Designing a minibinder for a Micrococcales peptidase A2 domain-containing protein

A tryptophan, with its broad aromatic ring, is the landmark of the site considered here, on a peptidase A2 domain-containing protein from Micrococcales. However believable they look, the structures and binding effects below are computed, and none is measured.

Target sequence: MSEDPEFQAEDLDAEEFATWFRGYAPVDWSDRRWSVAIFGGLANEEPTEKVGIVNLLLDNGADPSVVSEGDNINVLHVLFSGLADEHDFELEAPLLRRLLDGGADINLRSPRFGYPLEALSWMAATDDDLQPFYDVVFARPDIDMSAIINKHGSTLGELLTSTTRPDMTRRAEEYMERTEGRNE

Starting binder: PNEEILELLLESRNSGDENPELVRRFLEENISDESMQDFVENAFQYYDHGIIDSEELFERLIRFFQ

Computed backbone of the complex, before any changes:
């Protein structure tokens, strides 16, 4: 097929994608070309189009728990990538919440890209830019802050509190304080 | 500017003479974009705190400026 769904989701605006997609719906989400289309939508450089396309895919049954072959990444790794001008973090935060509520694993480790929150910590965006994403992420009950991120034994919690971003540090510290009692 | 930065990073890694402090100063002098400055400052803070070593620091910088 010369019209790959992932490529179309990355390339088109939301209105064009909806028109093109409508010609195929209902789609077979077990077909890998369709199951990974959501990664294309999340890679769309225009935040309004990204949100529109990914919501359309989710509305029609796309599974946000999909994992790539090869790099073992999920939708969170893709969303937590790209240049700052390819994001509108306030506009995208409800989508991030939807992906997480839909089953995207916040603790999925990629051998190449690490955990999703490692990807977040490496984004080229300011602390102020990231506030709406912090609001969503640090509300999750299931972040594994003790996950080992490197061969030196550093934890995800240590990474998130070693950053130059004072608000990321504060949020990670508060998170670990309110969840530390459960490990006793 | 990205092309010149990338050339410096690749030459440093390929020569086996990784000099994080030389690279830090070059990037501080040649990056004005706030988001890029934040990325670079954060990368060097992870390096300074021992979260990443020089090999990983250079990998991250090269990936960013490609």
């Amino acid at each position: 097929m010369s019209e790959d769904p992932e490529f179309q989701a990355e390339d088109l605006d939301a209105e064009e994608f909806a028109t093109w997609f409508r010609g195929y719906a209902p789609v077979d989400w077990s077909d890998r070309r369709w199951s990974v289309a959501i990664f294309g939508g999340l890679a769309n450089e225009e935040p309004t189009e990204k949100v529109g396309i990914v919501n359309l895919l989710l509305d029609n049954g796309a599974d946000p728990s999909v994992v790539s072959e090869g790099d073992n990444i999920n939708v969170l790794h893709v969303l937590f990538s790209g240049l700052a001008d390819e994001h509108d973090f306030e506009l995208e935060a409800p989508l991030l919440r939807r992906l997480l509520d839909g089953g995207a694993d916040i603790n999925l480790r990629s051998p190449r890209f690490g955990y999703p929150l490692e990807a977040l910590s490496w984004m080229a965006a300011t602390d102020d830019d990231l506030q709406p994403f912090y609001d969503v992420v640090f509300a999750r009950p299931d972040i594994d802050m003790s996950a080992i991120i490197n061969k030196h034994g550093s934890t995800l919690g240590e990474l998130l509190t070693s950053t130059t971003r004072p608000d990321m540090t504060r949020r990670a510290e508060e998170y670990m304080e309110r969840t530390e009692g459960r490990n006793e | 500017p990205n092309e010149e930065i990338l050339e410096l990073l690749l030459e440093s890694r390929n020569s086996g003479d990784e000099n994080p402090e030389l690279v830090r100063r070059f990037l501080e002098e040649n990056i004005s974009d706030e988001s890029m400055q934040d990325f670079v400052e954060n990368a060097f803070q992870y390096y300074d705190h021992g979260i990443i070593d020089s090999e990983e620091l250079f990998e991250r910088l090269i990936r960013f400026f490609q």

The tryptophan is W122. Residues numbered above 66 are the target's, and all others named here are the binder's. Each mutant is made from the running best, initially the starting binder, and compared with it.

The first mutant combines S35E and A43I, both in helix 3. S35 grazes the target around A124 and D129, and A43 rests on W122. Is it predicted to weaken or strengthen the association? It weakens it greatly. E35 lies against A84, A124 and A125 but brings its negative charge near D129, while I43 still meets W122. Repulsion, crowding at the ring, or both may be responsible.

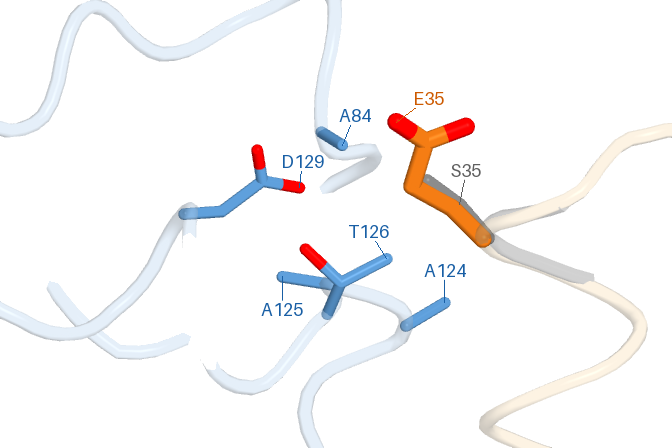
S35E beside A84, A124, A125 and D129, with the old side chain gray, the new one orange and target residues blue. Each close-up shows one of several predicted models, with close polar atoms joined by dashes; the description keeps to bonds found in a majority of the models.

Y46 lies against W122, L159, S162 and T163 and hydrogen-bonds to the L159 backbone. I51, in the following loop, touches S162 and bonds to N150 through its own backbone. Do Y46R and I51K leave predicted affinity intact? No, it drops sharply. The mutant has no reliable modelled placement, perhaps because two flexible, charged side chains replace largely nonpolar packing.

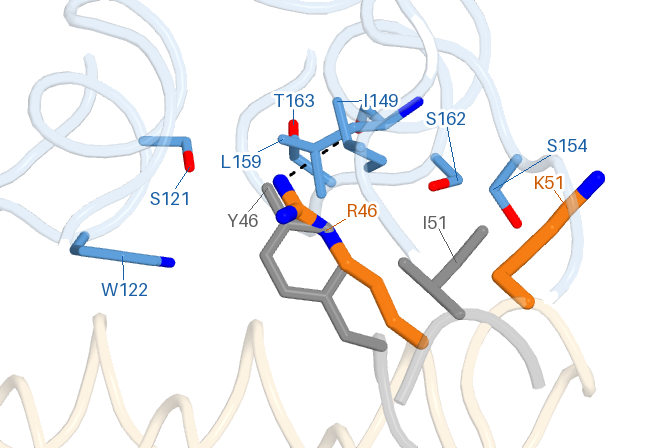
Y46R and I51K near W122, L159, S162 and T163.

E41 only brushes T164, and R60, in helix 4, leans on W122. Can you tell whether E41N with R60I improves predicted affinity? It holds steady. N41 remains peripheral and I60 still reaches W122, suggesting that this contact does not require a positive charge.

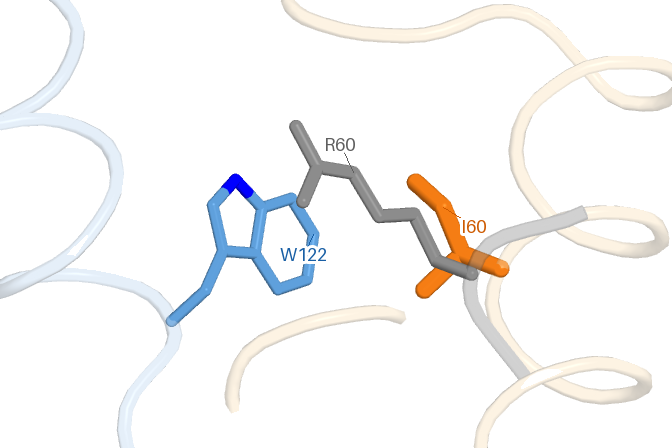
R60I beside W122.

F39 covers W122 and A124, and F64 also touches A124. Can the F39Q, F64Y mutant out-bind the running best in the model? No, it falls far short. No dependable pose emerges. Both mutations add polar groups, which may suit this nonpolar patch poorly.

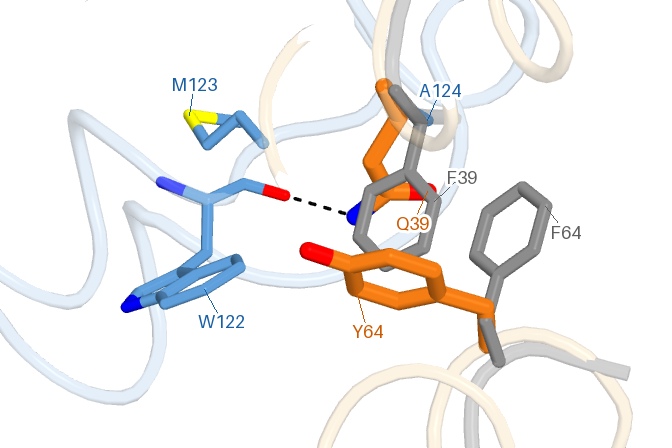
F39Q and F64Y near W122, M123 and A124.

E34 touches T126, and the loop residue I52 touches W122. Do E34M and I52V improve predicted recognition of the target? No, it is essentially unaffected. M34 finds no lasting partner, while V52 keeps the ring contact. The T126 contact seems dispensable, and a smaller branched side chain seems sufficient at 52.

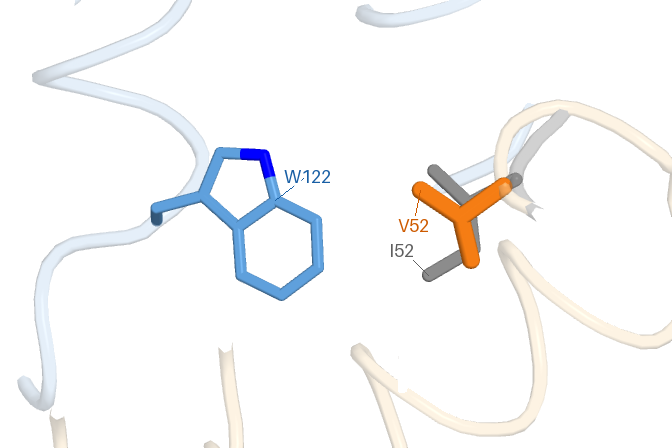
I52V beside W122.

A43 sits against W122, while the loop residue D53 skims K151 and H152. Do A43V and D53E bring stronger predicted binding? No, it weakens greatly. V43 retains its contact and E53 gains a hydrogen bond to H152, so contacts alone do not explain the loss. Both mutants that enlarge A43 fare badly, hinting at limited room, though neither isolates it.

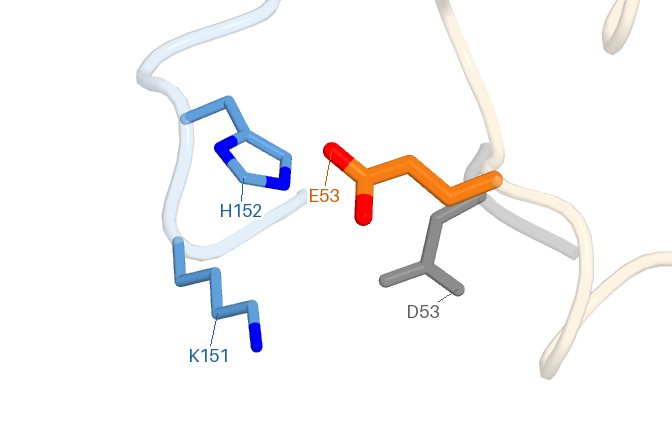
D53E beside K151 and H152.

D38 rests on T126 and F39 on W122 and A124, while S35 and D53 make only glancing contacts. Do S35P, D38P, F39Q and D53M together weaken or strengthen the modelled association? They weaken it severely. The binder cannot be placed with confidence. Proline lacks the backbone hydrogen a helix uses, so two may distort helix 3, and the F39 ring is lost too.

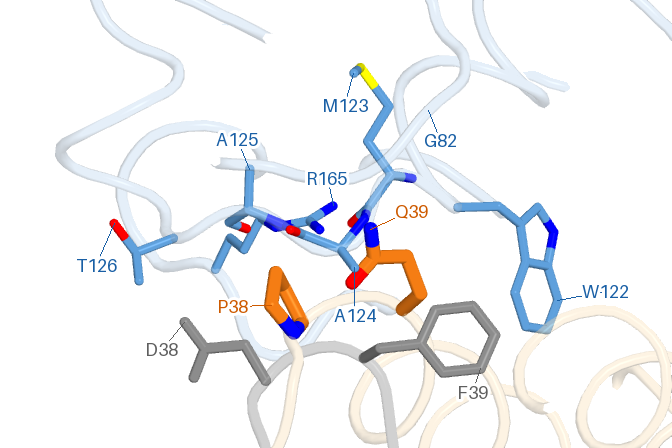
F39Q and D38P near W122, A124 and T126, with the mutant laid onto the earlier design's pose.

D38 contacts T126, and H49, late in helix 3, hardly reaches S162. Do D38S and H49K leave predicted affinity unchanged? No, it increases, and both mutations enter the running best. S38 hydrogen-bonds to the A125 backbone, K49 settles against S162, and E56 gains a bond to H152. A short hydroxyl side chain may suit the target's loop, and lysine's length may help, but their shares are unknown.

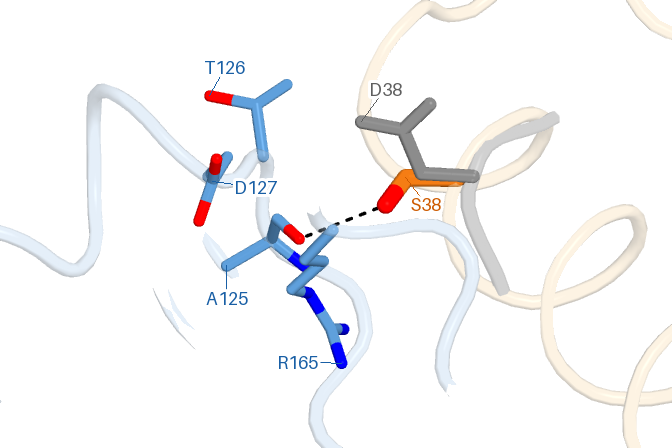
D38S near A125, T126, D127 and R165.

S35 lightly touches the loop around A124, where F64 also rests. Would you say S35G with F64L improves predicted affinity? It stays level. Both new residues merely graze the target. S38 gains a bond to R165 while E56 loses its bond to H152 and some packing disappears, so the changes may cancel.

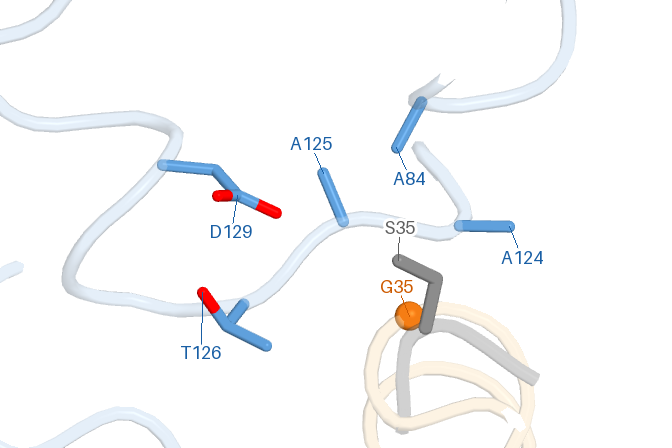
S35G near A124, A125 and T126.

P20, in helix 2, and M36, in helix 3, have no stable target contacts. S35 has only faint ones, and R60 lies on W122. Can a mutant with P20A, S35G, M36K and R60H out-bind the running best in the model? Yes, it can, and all four are carried forward. K36 now reaches L83, plausibly with its hydrocarbon stem, and H60 keeps the W122 contact. A20 stays off the interface and G35 at its edge, while S38 bonds to R165 and D53 meets H152. No single mutation can claim the gain.

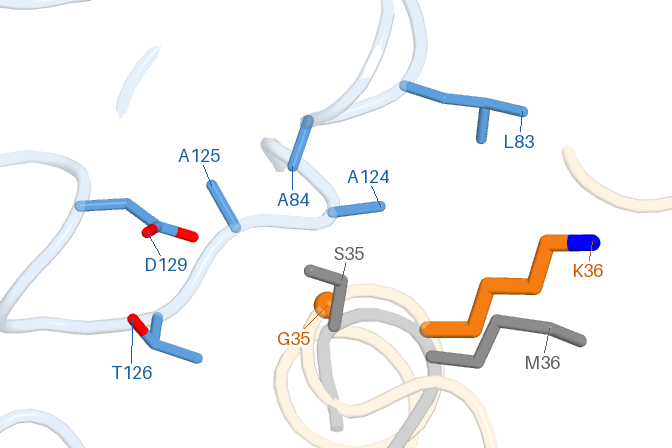
S35G and M36K near L83, A124 and A125.

N42, in helix 3, hydrogen-bonds to T163 and the backbones of S121 and T164, while H60 touches W122. Do N42D and H60L improve predicted recognition? No, it worsens greatly. L60 stays on W122 and D42 gains a salt bridge with R165, but the S121 bond disappears, as do both S38 bonds and the A43 contact. Since isoleucine was tolerated at 60 earlier, suspicion falls on aspartate, which cannot donate hydrogen bonds as asparagine's amide does.

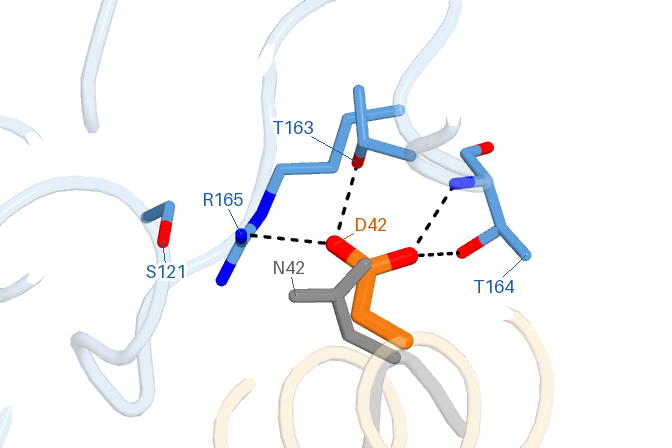
N42D among S121, T163, T164 and R165.

Q45 bonds to the backbones of S162 and T163 and touches T164, whereas F26, E59 and I62 have no regular target partners. Do F26Y, Q45T, E59D and I62V bring stronger predicted binding? No, it matches the running best. The other three stay out of contact, and T45 keeps only the T164 packing. A new bond from K49 to the S162 backbone may compensate.

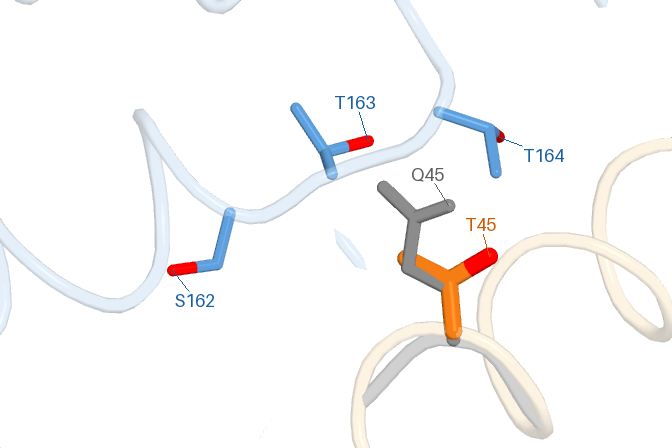
Q45T beside S162, T163 and T164.

In helix 4, E56 hydrogen-bonds to H152 and H60 rests on W122. Do E56F and H60V weaken or strengthen the predicted association? They weaken it. Both new residues touch W122, but the H152 bond is gone, along with the D53 salt bridge to K151 and the Y46 bond to L159. Extra nonpolar contact apparently does not repay these polar losses.

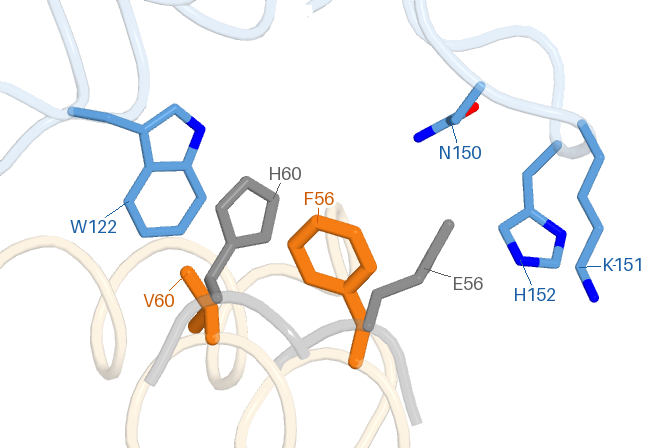
E56F and H60V near W122, K151 and H152.

E55 scarcely meets K151, and F64 lies against L83 and A124. Do E55D and F64S leave predicted affinity intact? Yes, it is about the same. Neither new residue holds a contact, and K36 leaves L83, suggesting that this edge contributes little.

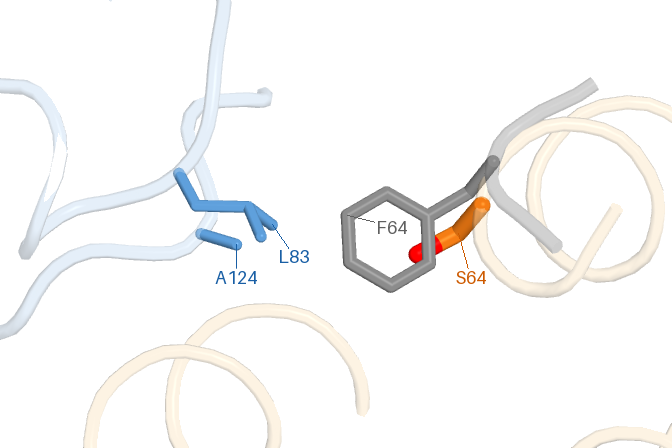
F64S near L83 and A124.

K36 touches L83, and F39 spans W122 and A124. Can you tell whether K36R with F39A improves predicted affinity? It drops. R36 still meets L83, but A39 reaches only A124. F64 picks up a W122 contact, while the S38 bond to R165 and the Y46 bond to S121 vanish. Losing the F39 ring is the likelier cause, consistent with both mutants containing F39Q.

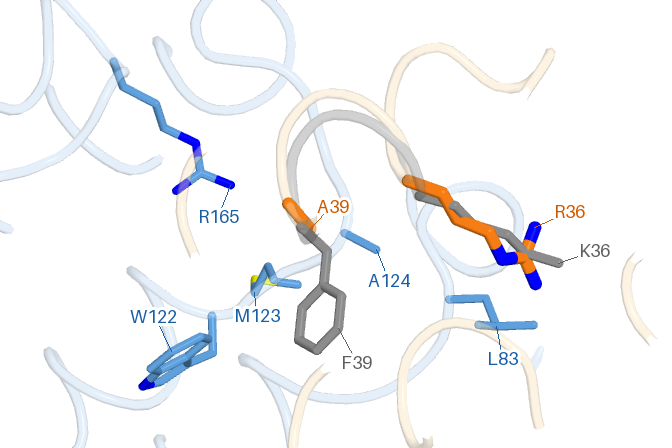
F39A and K36R near L83, W122 and A124.

I51 contacts N150 and S162, I52 touches W122, D53 meets K151 and H152, and F64 lies on L83 and A124. Can a mutant with I51T, I52F, D53E and F64Y out-bind the running best in the model? No, it falls far short. T51 keeps the N150 bond but loses S162, and F52 adds L159. E53 bonds to H152 while E56 ceases to, and Y64 retains its contacts. The cause is unclear, though the reshaped loop may fit poorly.

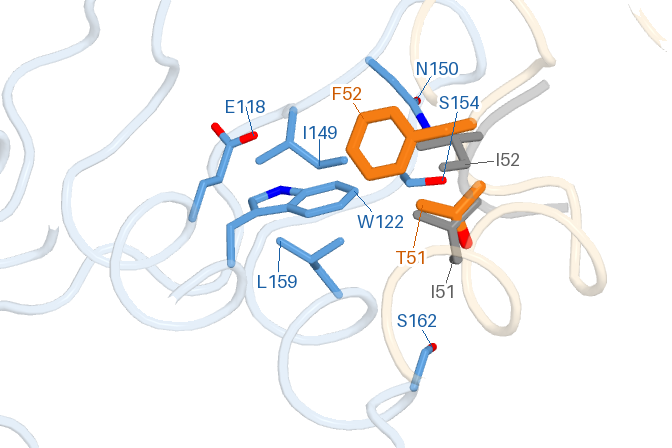
I51T and I52F near W122, N150, L159 and S162.

G35 skims the A124 loop, K36 and F64 touch L83, and N42 bonds to S121, T163 and T164. Do G35S, K36A, N42T and F64A improve predicted recognition? No, it worsens greatly. S35 remains marginal, A36 and A64 lose contact, and T42 forms none of the asparagine's bonds. Q45 and S38 lose bonds too. As the outer contacts seemed expendable earlier, N42T is the leading suspect.

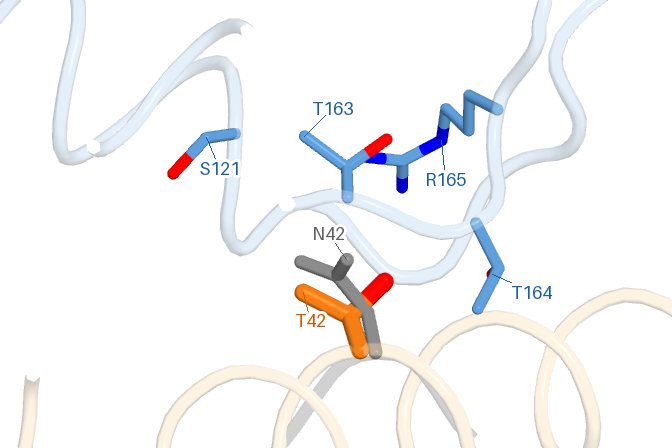
N42T near S121, T163, T164 and R165.

The best design overall carries P20A, S35G, M36K, D38S, H49K and R60H. Its modelled interface is confident, and it is predicted to bind far better than the starting binder.

Final binder: PNEEILELLLESRNSGDENAELVRRFLEENISDEGKQSFVENAFQYYDKGIIDSEELFEHLIRFFQ

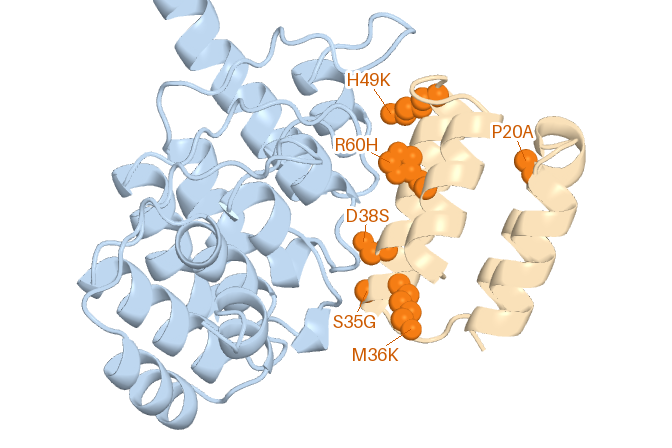
The final complex, with the target pale blue, the binder pale orange and side chains that differ from the start as orange spheres.

The predictions favor a binder that surrounds W122 with aromatic F39 and Y46, small A43 and a modest branched residue at 52. They favor the N42 amide for bonding to S121, T163 and T164, nonpolar I51 against S162, and acidic D53 and E56 facing K151 and H152. Serine at 38 and lysines at 36 and 49 accompany the gains, while positions 45, 60 and 64 tolerate some variety. Because mutations always come in groups, each preference is an inference. With that caution, the predictions argue against replacing F39, N42 or Y46, enlarging A43, lengthening D53, putting tyrosine at 64, placing an acid near D129, or adding prolines to helix 3.